# Reshaping a nanobody against a DNA alkylation repair protein

The target was a DNA alkylation repair protein from Actinomycetes: MGGTEWTADRVLAELTPGMRMRDLFDTAKAATRIAPDELDRLFAEPSYEARLAAVCILDFQARHRLGDLALRETYLRHHDRIDNWGMVDRAAPRVIGATVIGGPYDVLHELAKSPDPYRRRTAMTAPLWFVKYGDDTDVRAGIMIAEVLHADPDPLVHKPVGIYLAHAGDRLPEPLTGFLDKHGTTMPRASYRIAVRKRRPTDSD

The starting binder was a 112-residue nanobody: EVQLVESGGGLVQAGGSLRLSCVASGITLSRYVNAWYRQPPGNERDWVATIIRGNTFYADSVKGRFTVSRDNAKNTLYLQMNSLEPEDTATYYCWDNRNQIWGQGTLVTVSS

Modelled complex:
């Protein structure tokens, strides 16, 4: 097996229904040199494990190719197959977020307008990259995405909105306060509770 | 025209140090993701280090020995390589995210 390149078939041979997630991650990490066409084949597979492995391979590739637009294009091209919240949460910060840090942010707004709640989840999850590695302009851009999504009807979007706002508020307390003053009554309860859970008791300002 | 030009490669004994430079023209490095890669003889191109605004990331094999940095005034990306080992022998390339371009490469040879 030494000189043999990773193929979709080789990845599939390593996957079994109900396998431990650690073993799936180990397989995906080992397969990071898989050719793009073979990765496309994994995304086309019907099984959850194959599609999760494809997403994990992409995320592992992104760790060594931060900001690479080819990886973003692969994610976006296959987004109809990225249809579980865990798949989105695994890859969106590195695969998407690292490509939009510093602007422009148009791809996030396009995702936020999608009728697909998994794409809207990607729009809100990707900006978590900004909280760690971005400047204040980037973090404010993510707050603008939260503004678009703050009353989203789908529960898949509620938690990511709350999570982003909680982290953004640690960086930018006054923008968060203004956001909650403006939108707090229209936010789903789950989003609101998560967004405020990190706030410190302070003055009324 | 957008261009990346690496320099600073050469022959060095194991344990030695080299500083690679990548000068950019036609773009401003300070706003974009930039990286160093290397291609050992007969092998595929491997990632070495990345800088994003002011954050740095390193491959495990070079962590603690190599340092990536950027001088915005000179529009130049650097790779300081210390404690060089024979397995660090490779052609080193810089890469720019925005333009999706590579430099021409600079050869580093580390002798035992």
């Amino acid at each position: 097996m030494g000189g043999t390149e990773w193929t979709a078939d080789r990845v599939l041979a390593e996957l079994t229904p109900g396998m431990r997630m650690r073993d799936l991650f180990d397989t995906a990490k080992a397969a990071t040199r898989i050719a793009p066409d073979e990765l496309d084949r994994l995304f086309a597979e019907p099984s959850y494990e194959a599609r999760l492995a494809a997403v994990c391979i992409l995320d592992f590739q992104a760790r060594h190719r931060l900001g690479d637009l080819a990886l973003r294009e692969t994610y976006l091209r296959h987004h109809d197959r990225i249809d579980n919240w865990g798949m989105v949460d695994r890859a969106a910060p590195r695969v998407i977020g690292a490509t939009v840090i510093g602007g422009p942010y148009d791809v996030l707004h396009e995702l936020a307008k999608s009728p697909d709640p998994y794409r809207r989840r990607t729009a809100m999850t990707a900006p978590l990259w900004f909280v760690k590695y971005g400047d204040d302009t980037d973090v404010r851009a993510g707050i603008m995405i939260a503004e678009v999504l703050h009353a989203d009807p789908d529960p898949l979007v509620h938690k990511p909105v709350g999570i982003y706002l909680a982290h953004a508020g640690d960086r930018l307390p006054e923008p968060l306060t203004g956001f909650l003053d403006k939108h707090g009554t229209t936010m789903p309860r789950a989003s609101y509770r998560i967004a405020v859970r990190k706030r410190r008791p302070t003055d009324s300002d | 025209e957008v261009q990346l030009v690496e320099s600073g490669g050469g022959l060095v004994q194991a344990g030695g140090s080299l500083r690679l430079s990548c000068v950019a023209s036609g773009i401003t490095l300070s706003r974009y993701v930039n990286a160093w890669y290397r291609q050992p003889p007969g092998n595929e191109r491997d990632w070495v280090a990345t800088i994003i605004r002011g954050n740095t990331f390193y491959a495990d094999s070079v962590k603690g020995r190599f340092t990536v940095s950027r001088d915005n005034a000179k529009n130049t990306l650097y790779l300081q390589m210390n404690s060089l080992e024979p397995e660090d022998t490779a052609t080193y390339y810089c890469w720019d995210n925005r333009n999706q371009i590579w430099g021409q490469g600079t050869l580093v040879t580390v002798s035992s």

Let's begin with the site, numbering each chain sequentially, without an antibody scheme. The binder's CDR3 lay along target residues G67 to L69, while CDR2 met the target's hydrophobic L66, I101, W129 and Y133 and its acidic D135. All the structures and outcomes you'll meet were computed, not measured.

## V33I, R53H and N97Q

We start with V to I at position 33, R to H at position 53 and N to Q at position 97. V33 grazed the target, R53 formed a salt bridge with target D135, and N97 hydrogen-bonded to target G67's backbone. This design was predicted to far outperform the starting binder and became the parent sequence.

I33 packed against target A98 and I101, H53 met G134 and D135, and Q97 added a bond to T99's backbone. Binder Q100 also gained backbone bonds. The extra methylenes at 33 and 97 may have closed gaps, though no mutation was isolated.

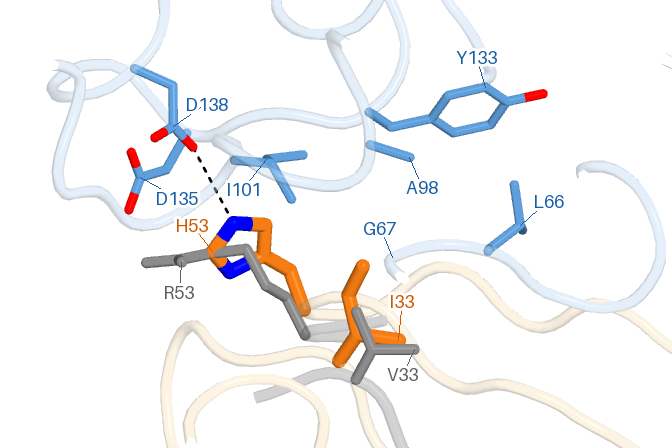
Mutations at 53 and 33, old side chains gray and new orange, with target residues including A98, I101 and D135 in blue. Each close-up shows one of several predicted models, with close polar atoms joined by dashes; the text follows the consensus of the predictions, so the two can differ.

## I33V, F57K and Q100W

Next came I to V at position 33, F to K at position 57 and Q to W at position 100. On the target, I33 had touched A98 and I101, F57 L66 and Y133, and Q100 the G67 and L69 backbone. The modelled change was strongly affinity-reducing. No reliable complex emerged, so contacts couldn't explain it.

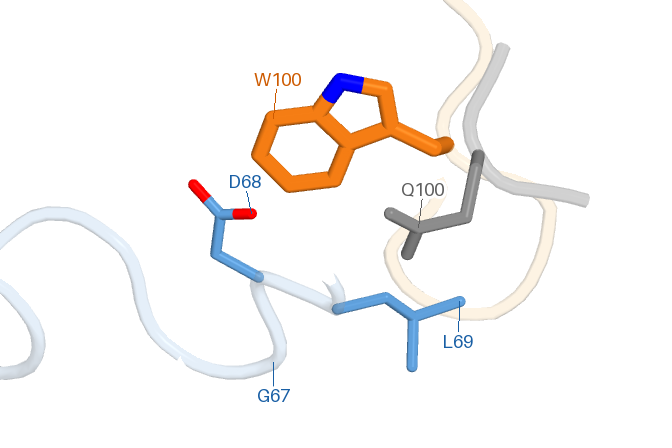
Q to W at position 100, beside target G67, D68 and L69.

## I33R, F57Y and Q100K

The same contacts were at stake with I to R at position 33, F to Y at position 57 and Q to K at position 100. Predicted binding went down steeply, with no trustworthy placement. Perhaps arginine's charge suited the hydrophobic patch poorly.

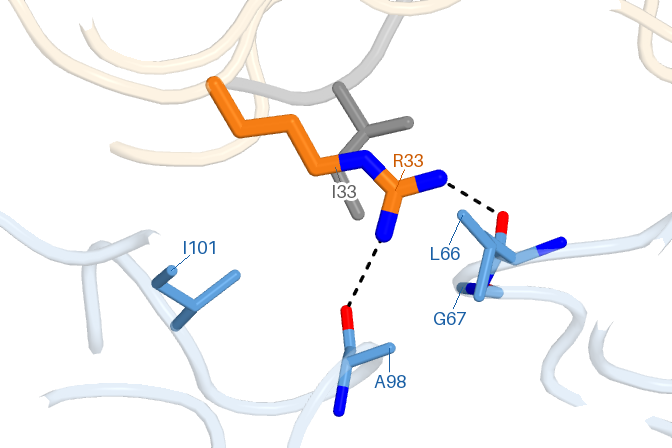
I to R at position 33, near target A98 and I101.

## R31T, T50H and Q100R

Now take R to T at position 31, T to H at position 50 and Q to R at position 100. R31 had bonded to target G102, Y105, D135 and D138, T50 grazed L66, and Q100 held the target backbone. The design was predicted to fall far below the parent sequence. Its placement was uncertain, but removing R31's two salt bridges plausibly contributed.

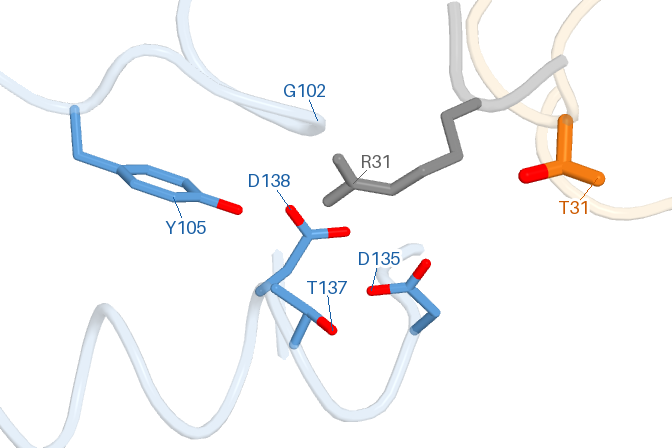
R to T at position 31, with target Y105, D135 and D138.

## W95T, Q97Y and Q100Y

In CDR3 came W to T at position 95 and Q to Y at positions 97 and 100. W95 had rested on target G67 and D68, and both glutamines bonded to target backbone. Computed affinity dropped sharply.

T95 made no lasting contact. The tyrosines touched target D68 and L69, but one bond to A70 replaced the glutamines' four, probably a poor trade.

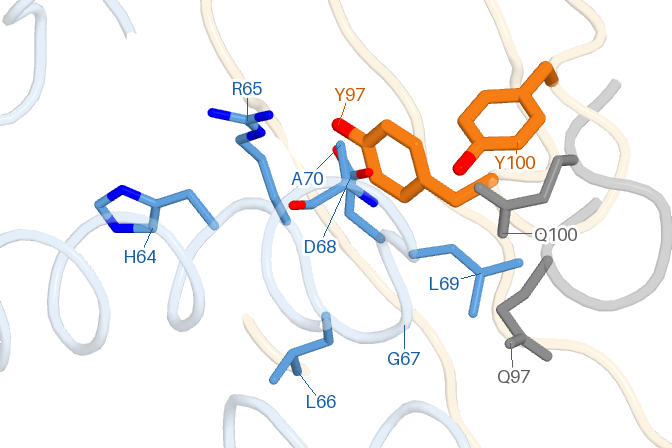
Q to Y at positions 97 and 100, along target H64 to A70.

## I33W, F57I and Q100L

Consider I to W at position 33, F to I at position 57 and Q to L at position 100. I33 and F57 had covered hydrophobic target residues, while Q100 bonded to backbone. Expected binding went far down, and no dependable complex formed. Tryptophan may have been too bulky, and leucine's side chain cannot hydrogen-bond.

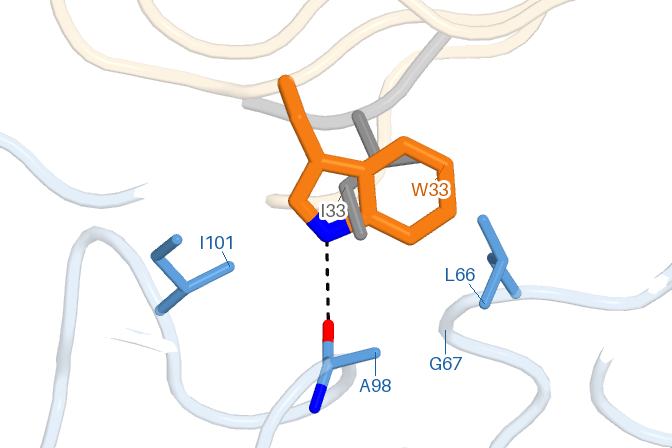
I to W at position 33, near target L66, A98 and I101.

## I33Y, T50V and Q97L

This design combined I to Y at position 33, T to V at position 50 and Q to L at position 97. The old residues' target contacts included I101, L66 (faintly) and T99's backbone, respectively. It badly underperformed the parent sequence in prediction. Without a credible placement, crowding and lost hydrogen bonds remained guesses.

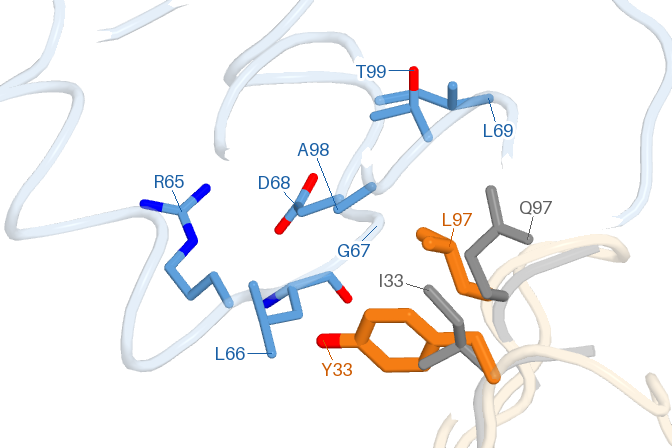
Mutations at 97 and 33, overlaid on the parent's pose near target G67, A98 and T99.

## N55H and F57I

Turn to N to H at position 55 and F to I at position 57. N55 had bonded to target Y133's backbone, and F57 lay against L66 and Y133. The pair was predicted to enhance affinity and was carried forward.

H55 bonded to target K132's backbone instead, I57 kept the Y133 contact, and binder I52 gained one. The fit around that ring may have improved.

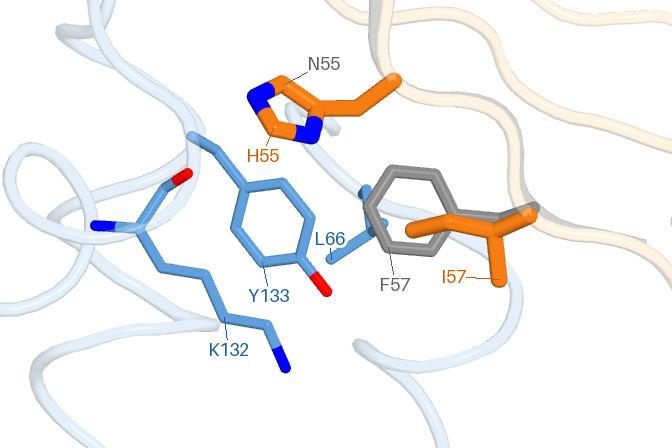
Mutations at 55 and 57, with target L66, K132 and Y133.

## I33L, I57V and Q100I

Then came I to L at position 33, I to V at position 57 and Q to I at position 100. On the target, I33 had touched L66, A98 and I101, I57 Y133, and Q100 G67 and L69. Predicted binding plunged, leaving no reliable structure. Two swaps were conservative, so losing Q100's amide was one plausible cause.

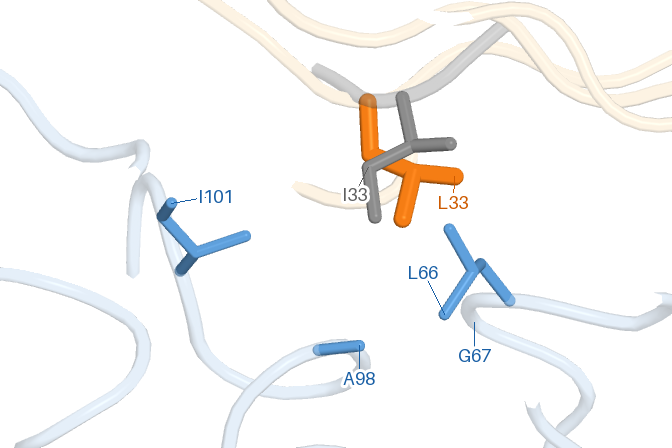
I to L at position 33, among target L66, A98 and I101.

## I33V, H53R and H55N

Three starting residues returned: I to V at position 33, H to R at position 53 and H to N at position 55. I33 had covered its hydrophobic patch, and the histidines bonded to target backbone at D135 and K132. The modelled binder fell far short of the parent sequence.

R53 regained its salt bridge, but V33 hardly reached the target, and binder R31 lost target G102 and Y105. The bridge apparently couldn't compensate.

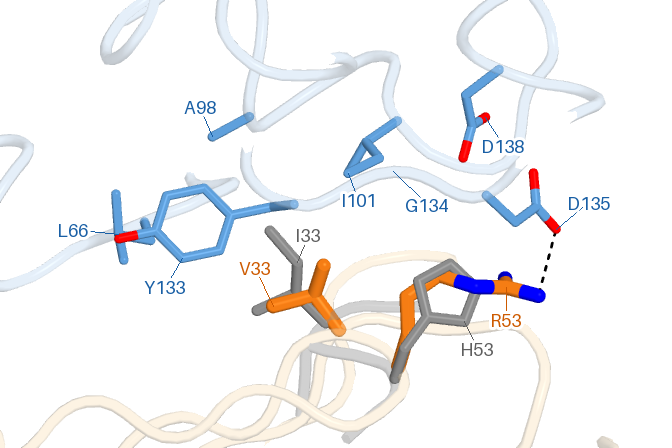
Mutations at 53 and 33, near target I101 and D135.

## W95R, Q97G and Q100L

Next were W to R at position 95, Q to G at position 97 and Q to L at position 100. All three originals had contacted the target's L66 to L69 stretch. The computed change was heavily affinity-reducing.

R95 found no stable partner, G97 only brushed target G67, and L100 touched L69 without hydrogen bonds. That exposed backbone seemed to need polar partners.

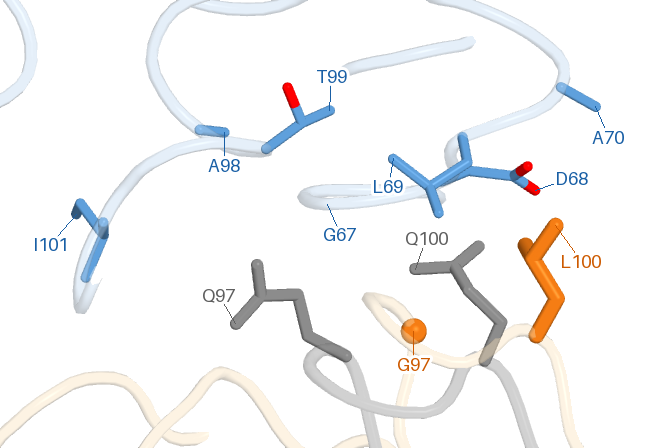
Mutations at 100 and 97, beside target G67, L69 and T99.

## N34T, I52M and H55G

Now take N to T at position 34, I to M at position 52 and H to G at position 55. N34 had no persistent contact, I52 touched target W129 and Y133, and H55 bonded to K132. Predicted binding went up, making this the parent sequence.

T34 stayed out of contact, M52 kept both aromatic partners, and G55 grazed target Y133. Binder G54 gained a backbone-to-backbone bond with Y133, perhaps because the neighbouring glycine let the turn adjust.

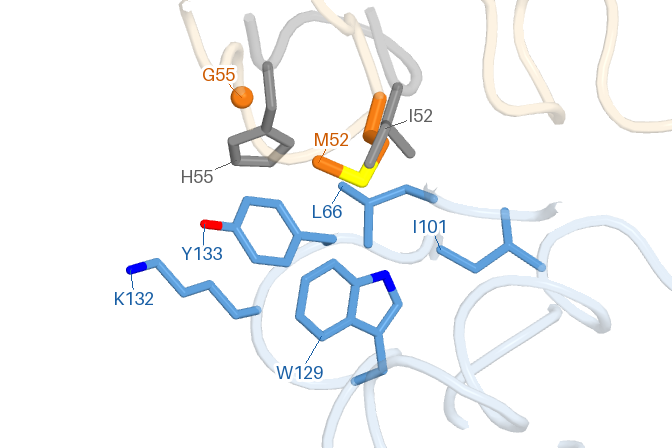
Mutations at 52 and 55, with target W129, K132 and Y133.

## M52L and H53Y

Here we had M to L at position 52 and H to Y at position 53. M52 had met target W129 and Y133, and H53 G134 and D135. The design was predicted to trail the parent sequence by far.

Those contacts survived, and Y53 added target Y133, but binder R31 lost target G102 and Y105. The larger ring may have disturbed CDR1.

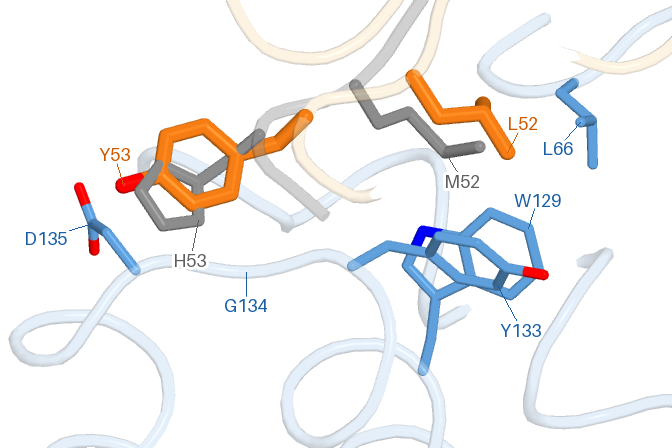
Mutations at 53 and 52, near target W129, Y133 and D135.

## R31I, I33V and T50V

Consider R to I at position 31, I to V at position 33 and T to V at position 50. R31 had paired with target D135 and D138, I33 covered its patch, and T50 skimmed target L66. Modelled affinity was greatly reduced. No convincing complex emerged, though isoleucine could not have kept those salt bridges.

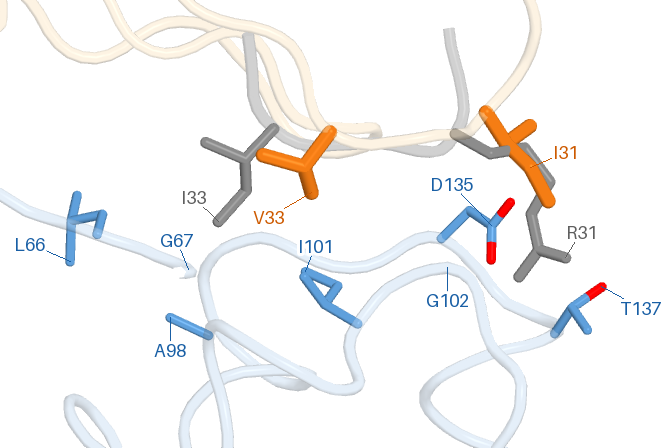
Mutations at 31 and 33, with target I101, G102 and D135.

## I33Y and M52V

Another design paired I to Y at position 33 with M to V at position 52. Together, the originals had covered target L66, A98, I101, W129 and Y133. Expected binding went down sharply.

Y33 kept target I101 and bonded to Y133's backbone, V52 missed W129, and binder R31 lost G102 and Y105. One replacement was probably too large and the other too short.

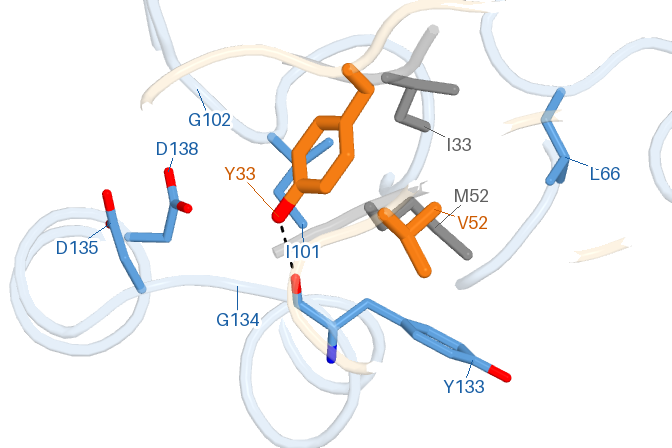
Mutations at 33 and 52, near target I101 and Y133.

## R31K, M52I and I57F

Then came R to K at position 31, M to I at position 52 and I to F at position 57. R31 had held its polar network, while the others touched target Y133. This design was predicted to underperform the parent sequence.

I52 and F57 both packed against the target, but K31 touched only G102, and binder I33 lost target I101. Charge alone apparently couldn't replace arginine's branched hydrogen-bonding group.

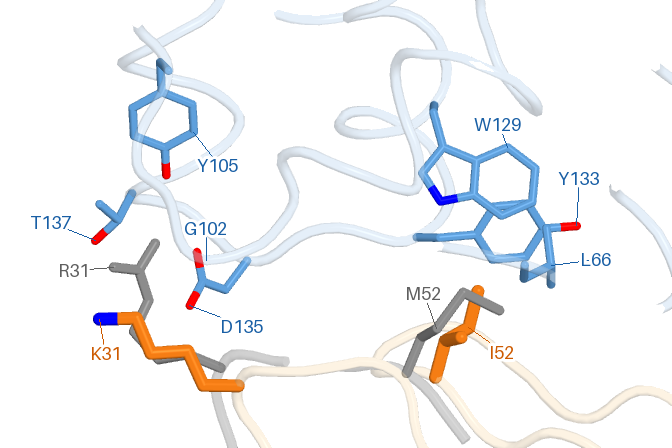
Mutations at 31 and 52, with target G102, Y105, W129 and D135.

## Y32L and G54D

Take Y to L at position 32 and G to D at position 54. Y32 had rested on target G102, and G54 bonded to Y133's backbone. The predicted change was strongly affinity-reducing.

L32 made only glancing contact, D54 touched target Y133 without that bond, and binder R31 lost its bonds to G102 and Y105. Either mutation could have shifted the loops.

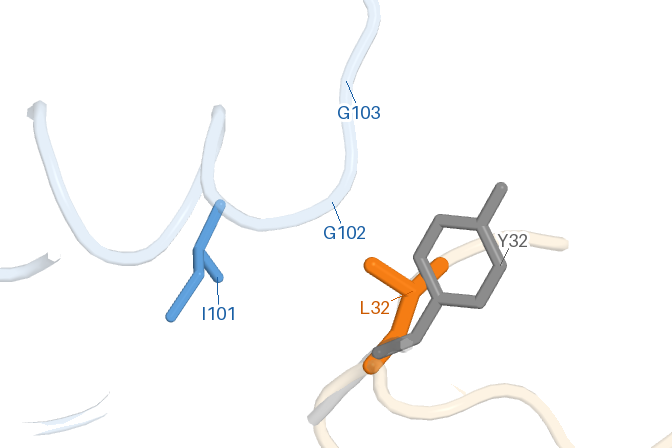
Y to L at position 32, beside target I101, G102 and G103.

## What this target wanted

The best design, predicted to bind far better than the start, carried I33, T34, M52, H53, G55, I57 and Q97: EVQLVESGGGLVQAGGSLRLSCVASGITLSRYITAWYRQPPGNERDWVATIMHGGTIYADSVKGRFTVSRDNAKNTLYLQMNSLEPEDTATYYCWDQRNQIWGQGTLVTVSS

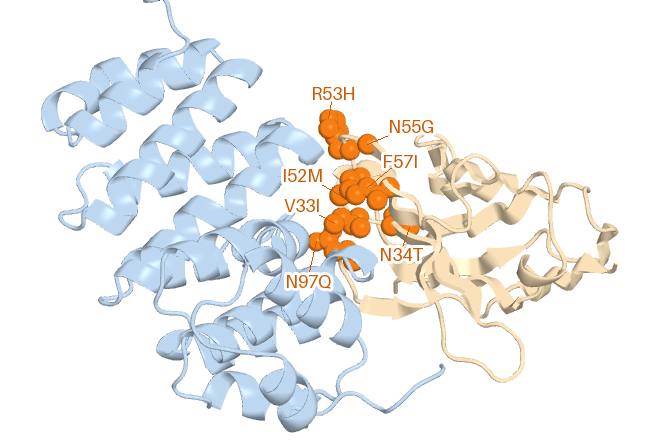
The final complex, target pale blue and binder pale orange, with side chains changed from the start as orange spheres.

The predictions favored arginine at binder position 31, reaching target G102, Y105, D135 and D138, with tyrosine at 32 and isoleucine at 33 for the hydrophobic patch. Around the target's W129 and Y133, they favored M52 and I57 for packing, with H53 and a turn of glycines at 54 and 55.

In CDR3, they favored W95 lying on target L66 to D68, and glutamines at 97 and 100 bonding to exposed backbone. The unmutated framework contributed contacts too: E44 and D46 paired with target R33, and Y37 and W47 met target H64.

They disfavored designs that replaced binder R31, changed the size or shape of I33, or removed the CDR3 glutamines. Since mutations always came in groups, each single-position preference remained an inference.